# Editing a nanobody against a bacterial STAS domain protein

The starting design was a 114-residue nanobody (VHH) set against a mostly helical face of its target, a bacterial STAS domain-containing protein. Binding was never measured, and every structure and outcome here is a computed prediction.

Target sequence: MIHVKERVLNGGTIAVMVDGVLDEAGVMVLKDVFGQHLPEKRKVLLDLEGVVHVTREGIGFLYEIREAVNITNLPEFVKLETRARKI

Starting design: QVQLQESGGGLVQAGGSLRLSCAASGSLGDESVMGWYRQAPGKQREFVAISYKTLLLDAGSVKGRFTISRDNAKNTVYLQMNSLEPEDTAVYYCNVAVDSKQYWGQGTQVTVSA

In silico complex, binder last:
């Protein structure tokens, strides 16, 4: 279960802040959020500071979006997972 | 200026399939976003799918039944819609975002009968 907040930063960047567990359901929520903002050509910042767990589905999604969305505050346990899966 | 030509909509029975196409005029760069949105009567327009670089992103509401694809040589984006349900009935709009501007097609009606 995730909780998602959005804020417009200076310069028009959309900050998407996520708390909780990034699982398959959370991925579905984020897809809708990103689908709204990416066509506006706004920079999208995904802030994972509040994330306490990421499932395999969540890690795969983060990898898929890495070129389209700026991911910040990636937890250390996720960094180890994504680095090991860079092929 | 980008102009969009949609095609492929129509009437289909539940469980059926349709393939939408949208061809864009003009030059699109590597940074262009192409996609599909839909609007049912009395509802706000909602995200269906986008293509941006290697990213293909579909809405959770379509439950993996729709597949977006893109032919950059033809500046054309496609939406393959399978296992259609009456709730998918809507006007489907092609969208292209480039150079901080968005362009919309006129829309194509998709009607799914029970």
């Amino acid at each position: 279960m995730i909780h998602v907040k959005e804020r417009v930063l200076n310069g028009g960047t959309i900050a998407v802040m996520v708390d909780g567990v990034l699982d398959e359901a959370g991925v579905m929520v984020l897809k809708d959020v990103f689908g709204q903002h990416l066509p506006e050509k706004r920079k999208v910042l995904l802030d994972l500071e509040g994330v306490v767990h990421v499932t395999r589905e969540g890690i795969g999604f983060l990898y898929e979006i890495r070129e389209a969305v700026n991911i910040t505050n990636l937890p250390e346990f996720v960094k180890l997972e994504t680095r090991a899966r860079k092929i | 200026q980008v102009q969009l030509q949609e095609s492929g909509g129509g009437l289909v029975q539940a469980g059926g399939s349709l393939r939408l196409s949208c061809a864009a005029s003009g030059s699109l760069g590597d940074e262009s976003v192409m996609g599909w949105y839909r609007q049912a009567p009395g509802k706000q327009r909602e995200f269906v799918a986008i293509s941006y670089k290697t990213l293909l992103l579909d809405a959770g509401s379509v439950k993996g039944r729709f597949t977006i694809s893109r032919d950059n040589a033809k500046n054309t984006v496609y939406l393959q819609m399978n296992s259609l349900e009456p709730e998918d009935t809507a006007v489907y709009y092609c969208n292209v975002a480039v150079d901080s501007k968005q362009y919309w097609g006129q829309g194509t009606q998709v009607t799914v009968s029970a």

Numbering is sequential along each chain and follows no antibody scheme. Residues belong to the binder unless labelled as the target's.

CDR2 laid Ile50, Tyr52, Leu55 and Leu57 against target Leu38, Ala68, Glu64 and Phe34, respectively. Leu57 also rested on target Lys31, which formed a salt bridge with binder Asp58. From the framework, Phe47 covered target Asp32 and Gly35, and Tyr37 hydrogen-bonded to that glycine's backbone. Val33 of CDR1 joined Ala97 and Gln102 of CDR3 around target Pro39, while the backbone of Glu31 hydrogen-bonded to target Lys41.

## Around target Leu38, Pro39 and Lys41

Round 1 changed glutamate 31 to aspartate and aspartate 99 to glutamate, for a predicted gain. Asp31 kept the backbone hydrogen bond to target Lys41 and added a salt bridge to it, while position 99 had no stable contact in either form. The shorter acid may have met the lysine better, though the edits were not separated. Both entered the working design.

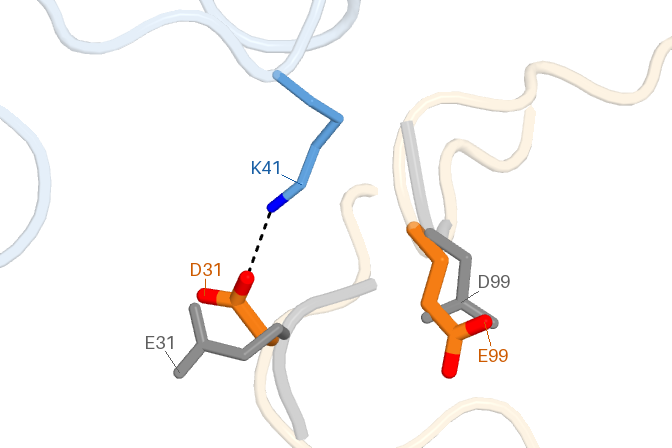
Glutamate 31 to aspartate and aspartate 99 to glutamate near target Lys41, with old side chains gray, new ones orange and target residues blue. In every panel, a dashed line is a polar contact in that particular model; some don't hold up in repeat predictions, and the text doesn't count them.

Round 2 tried isoleucine 50 to valine, leucine 57 to isoleucine and serine 100 to glycine. Predicted affinity decreased, and the set was dropped. The shorter Val50 only grazed target Leu38, and Ile57 held target Lys31 but lost Phe34 and Phe61. Position 100 stayed marginal. The hydrophobic patch therefore seemed sensitive to side-chain length and branching.

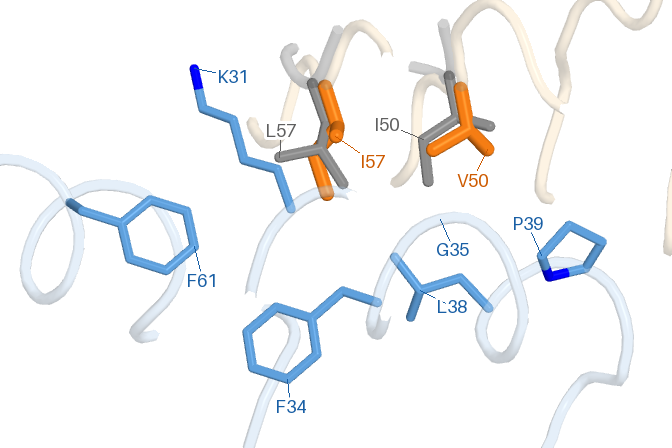
Leucine 57 to isoleucine and isoleucine 50 to valine, with target Lys31, Phe34, Leu38 and Phe61.

In round 3, alanine 97 to glycine was computed to be favorable and was kept. Without its methyl group, this CDR3 residue made only faint contact with target Pro39 and Lys41, while Gln102 gained packing against target Glu40. The extra room or backbone freedom may have let the loop settle better.

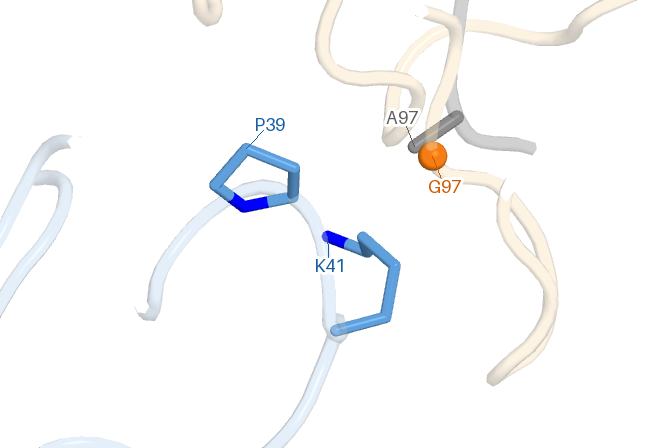
Alanine 97 to glycine beside target Pro39 and Lys41.

Round 4 combined tyrosine 52 to leucine, serine 100 to threonine and glutamine 102 to arginine, and ranked far lower. Tyr52 had packed against target Ala68 and, in this working design, hydrogen-bonded to target Lys41; leucine merely brushed the alanine. Thr100 stayed peripheral, and Arg102 gained a salt bridge to target Glu40. Losing the aromatic ring plausibly outweighed that new charge pair. None was kept.

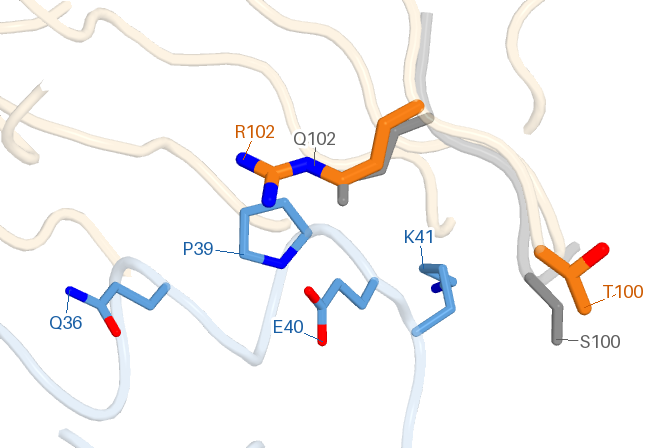
Glutamine 102 to arginine and serine 100 to threonine, with target Gln36, Pro39, Glu40 and Lys41.

## The edges of CDR1 and CDR3

Leucine 28 to valine, in round 5, was predicted to be neutral and was not adopted. Neither side chain at this CDR1 position engaged the target steadily. Elsewhere, Leu57 picked up contact with target Phe61, to no evident benefit.

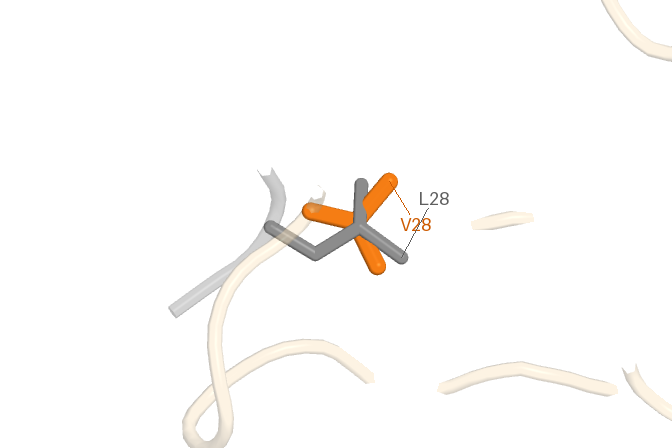
Leucine 28 to valine, with no target residue near enough to draw.

Round 6 repeated leucine 28 to valine alongside valine 98 to alanine and lysine 101 to glycine. The trio ranked higher and became the working design. Val28 remained away from the target, position 98 still skimmed target Lys41, and Gly101 gave up a faint contact with target Pro39. Tyr52 gained packing on target Leu38 as Gln102 lost it on target Glu40. These shifts did not clearly explain the gain.

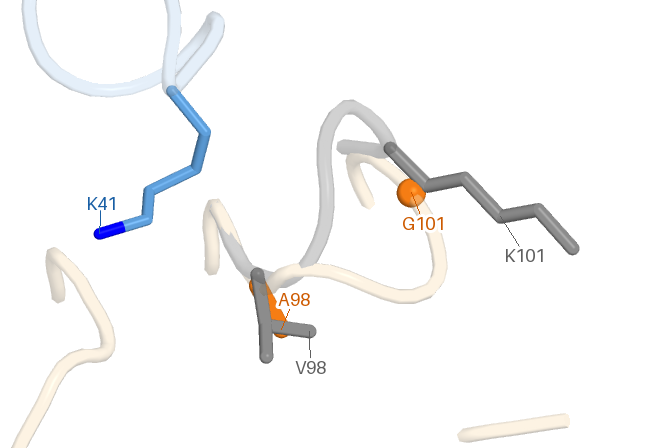
Valine 98 to alanine and lysine 101 to glycine near target Lys41.

## CDR2 and the target helices

Round 7 made three edits: valine 33 to glutamine, tyrosine 52 to serine and leucine 55 to phenylalanine. The predicted loss was large, and they were discarded. The original side chains had together covered target Leu38, Pro39, Glu64, Ile65 and Ala68. The variant could not be placed reliably, so disruption of that broad surface was only a likely explanation.

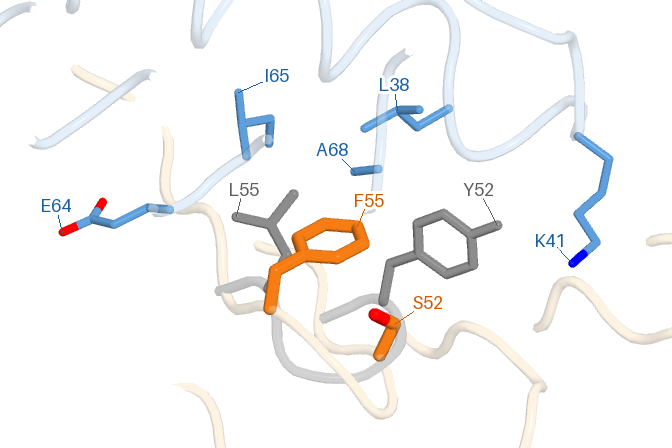
Leucine 55 to phenylalanine and tyrosine 52 to serine, with target Leu38, Glu64, Ile65 and Ala68.

In round 8, aspartate 58 to tyrosine was predicted to be deleterious and was set aside. The salt bridge to target Lys31 gave way to a glancing contact, and binder Lys63 now lay near that same lysine. The acid probably served to balance positive charge here, which a neutral ring could not do.

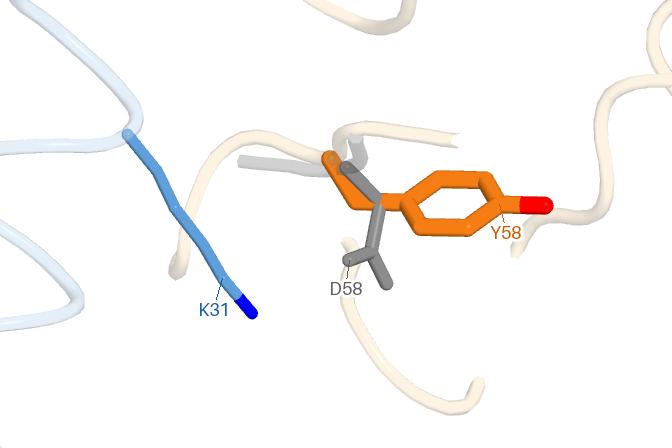
Aspartate 58 to tyrosine beside target Lys31.

Round 9 changed isoleucine 50 to methionine, aspartate 58 to serine and glycine 97 to threonine. Predicted affinity decreased sharply, so the working design stood. Met50 reached target Pro39 as well as Leu38, and Thr97 hydrogen-bonded to the proline's backbone. However, Ser58 lost the salt bridge to target Lys31, Val33 left target Leu38, and Tyr37 lost its bond to target Gly35. The new contacts apparently did not repay the old ones.

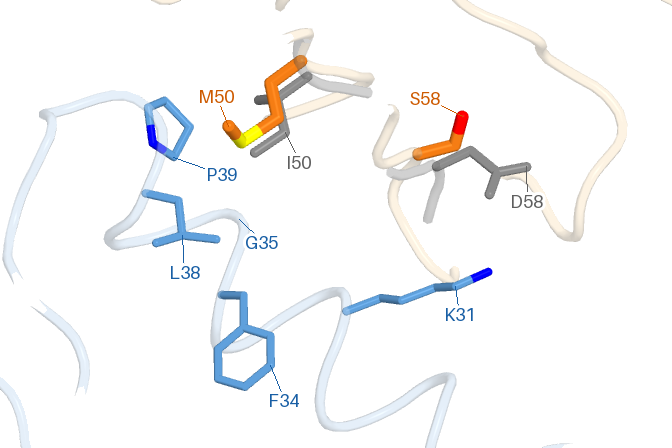
Isoleucine 50 to methionine and aspartate 58 to serine, with target Lys31, Gly35, Leu38 and Pro39.

Tyrosine 52 to isoleucine and aspartate 58 to asparagine, paired in round 10, were computed to be strongly unfavorable and were rejected. Ile52 scarcely reached target Ala68 and no longer packed against target Leu38. Asn58, similar to aspartate in shape but uncharged, only grazed target Lys31. Asp31 also lost its salt bridge to target Lys41. Either edit could have contributed.

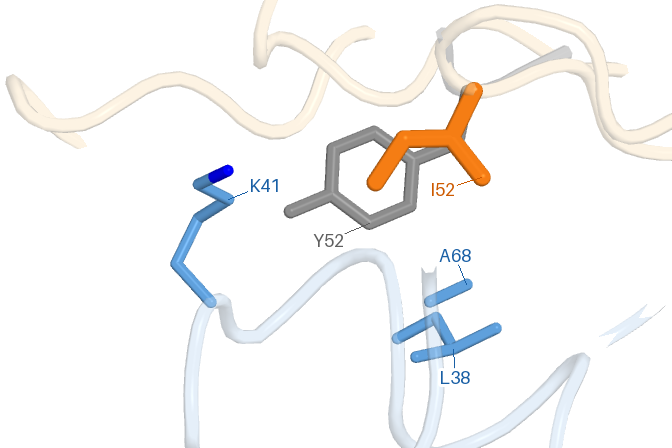
Tyrosine 52 to isoleucine among target Leu38, Lys41 and Ala68.

## Across the three CDR loops

Round 11 brought serine 32 to alanine, lysine 53 to glycine and alanine 98 back to valine. Predicted affinity increased, and all three were carried forward. Position 32 had no lasting contact, Gly53 shed a slight one with target Glu67, and Val98 lightly touched target Pro39 and Lys41. Glu99 now packed against that lysine, suggesting an indirect benefit through loop shape.

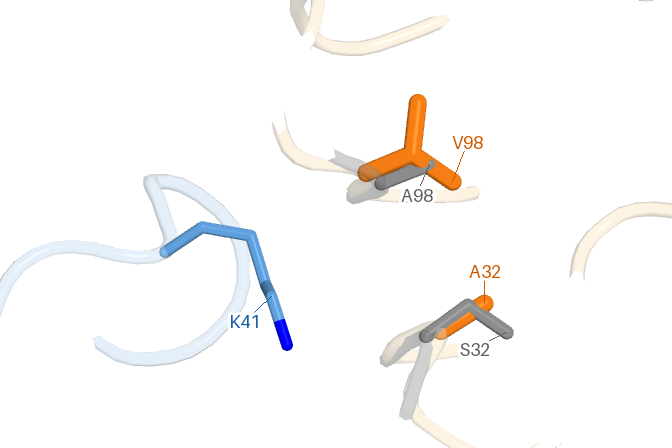
Alanine 98 to valine and serine 32 to alanine near target Lys41.

In round 12, valine 33 to glycine, valine 98 to threonine and glutamine 102 to isoleucine gave a large predicted loss and were dropped. Gly33 had no side chain to cover target Leu38 and Pro39. Target Lys41, still only brushed by position 98, lost both its backbone bond from Asp31 and its packing with Glu99. Ile102 added contact with target Glu40, seemingly too little to compensate.

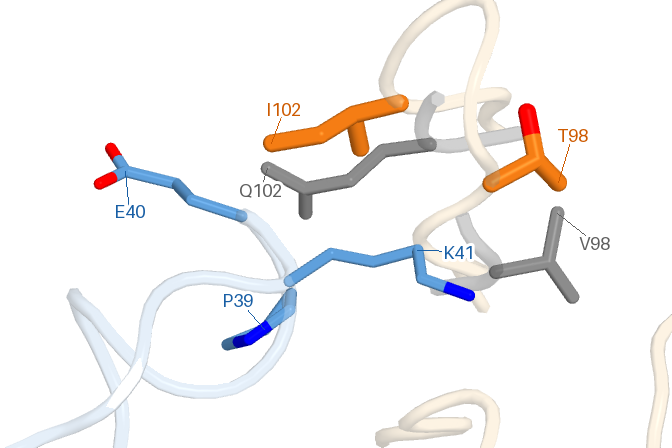
Glutamine 102 to isoleucine and valine 98 to threonine, with target Pro39, Glu40 and Lys41.

Round 13 tried leucine 55 to lysine, aspartate 58 to asparagine and glutamate 99 to phenylalanine; the variant ranked far lower and was not kept. Leu55 had rested on target Glu64 and Ile65, Asp58 had paired with target Lys31, and Glu99 had lain against target Lys41. No dependable binding geometry emerged. Removing two acids and adding a base may have suited this lysine-bearing face poorly.

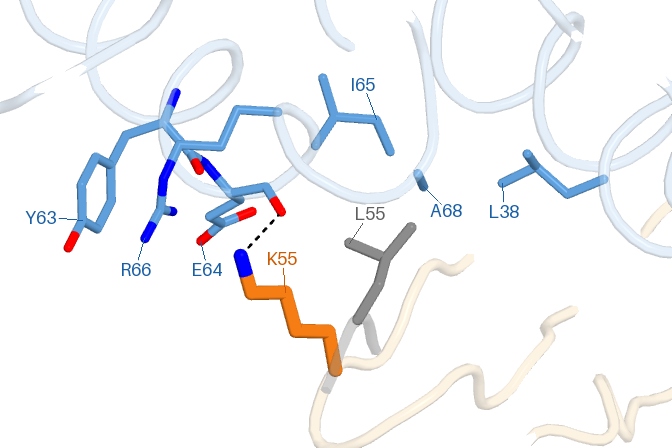
Leucine 55 to lysine, with target Leu38, Glu64, Ile65 and Ala68.

Round 14, tyrosine 52 to alanine with glycine 97 to proline, was predicted to be highly deleterious and was discarded. The complex was again too uncertain for new contacts to be read. Alanine removed the ring that had spanned target Leu38 and Ala68, and proline would stiffen the backbone beside target Pro39, but their effects could not be separated.

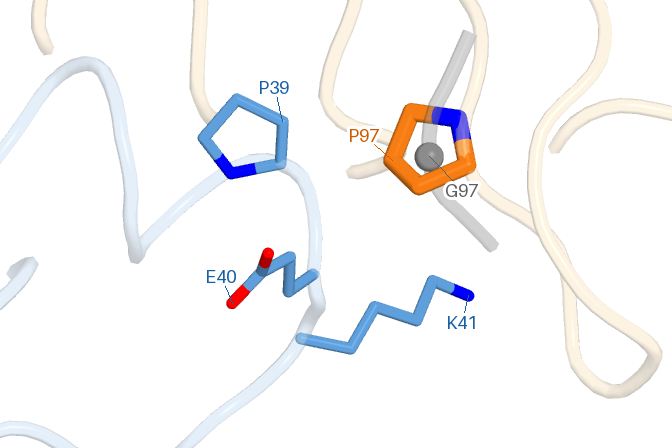
Glycine 97 to proline beside target Pro39, Glu40 and Lys41.

Glycine 97 to serine stood alone in round 15, and predicted affinity decreased steeply. Serine packed against target Pro39 and Lys41, which glycine had only skimmed, and hydrogen-bonded to the proline's backbone. Meanwhile Val33 lost its packing on target Leu38, and Glu99 on target Lys41. Even a small side chain here appeared to displace its neighbors, so glycine stayed.

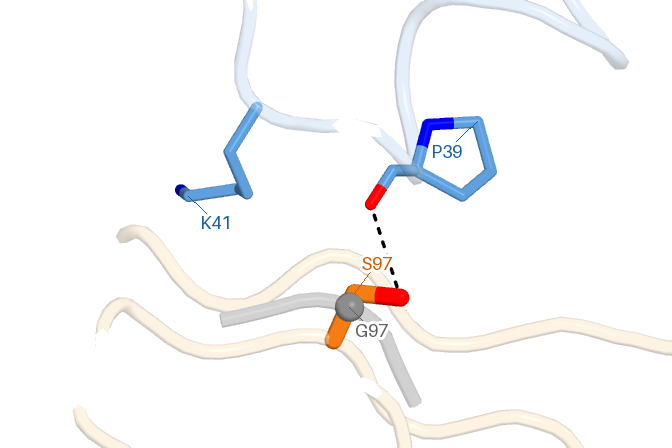
Glycine 97 to serine beside target Pro39 and Lys41.

## Near target Glu40, Lys41 and Ala68

Round 16 combined glycine 53 to lysine, serine 100 to threonine and glutamine 102 to arginine. The set was computed to be unfavorable and was left behind. Lys53 just reached target Glu67, position 100 remained out of contact, and Arg102 extended its packing from target Pro39 to Glu40. Leu55 also gained target Ala68. The contacts did not explain the loss.

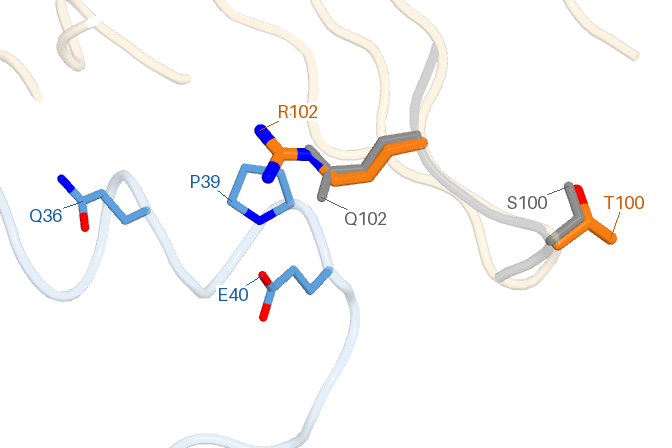
Glutamine 102 to arginine and serine 100 to threonine, with target Gln36, Pro39 and Glu40.

In round 17, leucine 55 to phenylalanine and aspartate 58 to tyrosine ranked lower and were not adopted. Phe55 kept target Glu64 and Ile65 and added Ala68, while Tyr52 lost its packing on target Leu38 and Ala68, as though the rings competed for space. Tyr58 again broke the salt bridge, with binder Lys63 close to target Lys31. Since that edit was unfavorable alone, phenylalanine's own effect remained unclear.

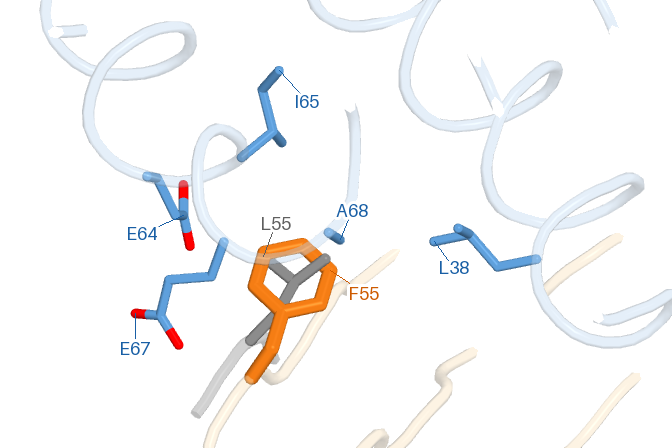
Leucine 55 to phenylalanine, with target Leu38, Glu64, Ile65 and Ala68.

Round 18 changed glutamate 99 to serine and left predicted affinity about the same. Packing against target Lys41 dwindled to a light touch, suggesting that this contact mattered little by itself. The working design retained glutamate.

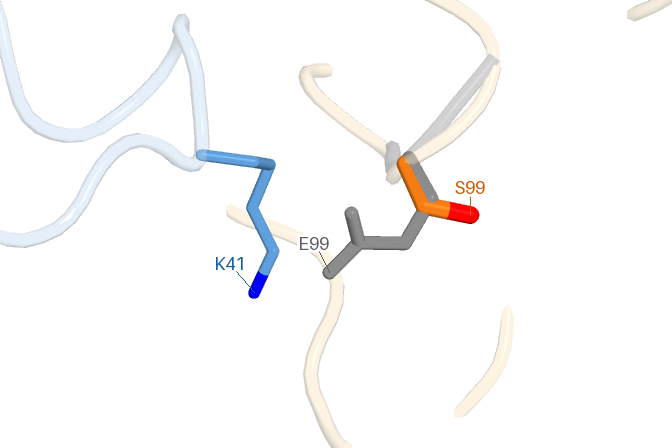
Glutamate 99 to serine near target Lys41.

Valine 33 to asparagine and glycine 97 to threonine, in round 19, produced a large predicted loss and were dropped. The polar Asn33 came away from target Leu38 and Pro39. Thr97 hydrogen-bonded to the proline's backbone and pressed on target Lys41, which lost its backbone bond from Asp31 and its packing with Glu99. As with serine, new contacts at position 97 came with losses nearby.

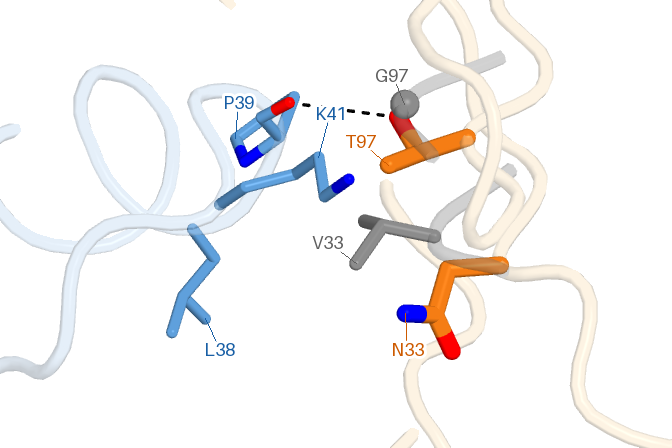
Glycine 97 to threonine and valine 33 to asparagine, with target Leu38, Pro39 and Lys41.

## The whole interface

The best design was the working design from round 11, which ranked far higher than the start and had a confidently predicted interface. It carried leucine 28 to valine, glutamate 31 to aspartate, serine 32 to alanine, lysine 53 to glycine, alanine 97 to glycine, aspartate 99 to glutamate and lysine 101 to glycine.

Final design: QVQLQESGGGLVQAGGSLRLSCAASGSVGDDAVMGWYRQAPGKQREFVAISYGTLLLDAGSVKGRFTISRDNAKNTVYLQMNSLEPEDTAVYYCNVGVESGQYWGQGTQVTVSA

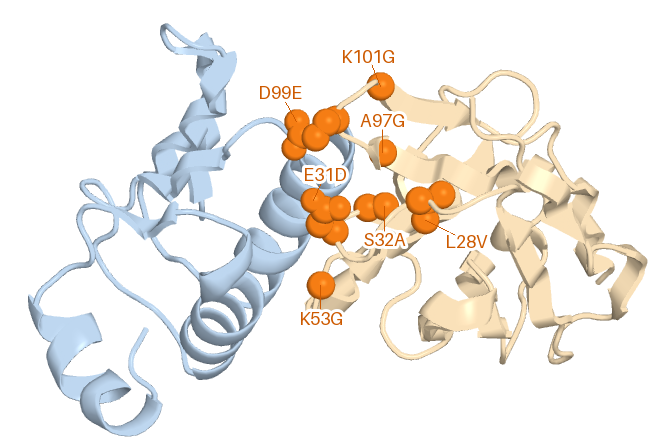
The final complex, with the target pale blue, the binder pale orange and side chains that differ from the start as orange spheres.

Against this target, the predictions favor a closely fitted hydrophobic center: Val33 on target Leu38 and Pro39, Ile50 on target Leu38, aromatic Tyr52 across target Leu38 and Ala68, Leu55 on target Glu64 and Ile65, and Leu57 on target Lys31, Phe34 and Phe61. These positions were edited only in combinations, so their individual weights are uncertain. Framework Tyr37 and Phe47 at target Gly35, and Lys63 paired with target Glu24, supported the modelled interface but were never varied.

Around that center, the predictions favor an acid at position 58 for target Lys31 and glycine at 97 beside target Pro39, both backed by single edits. They also lean toward Asp31, with its backbone bond to target Lys41, and Gln102 on target Pro39. Positions 28 and 99 tolerated the smaller side chains tried alone.

The predictions disfavor removing the ring at 52, placing glycine or a polar amide at 33, neutralizing 58 and adding a side chain at 97. Extra contacts repeatedly failed to raise predicted affinity when the central packing was disturbed.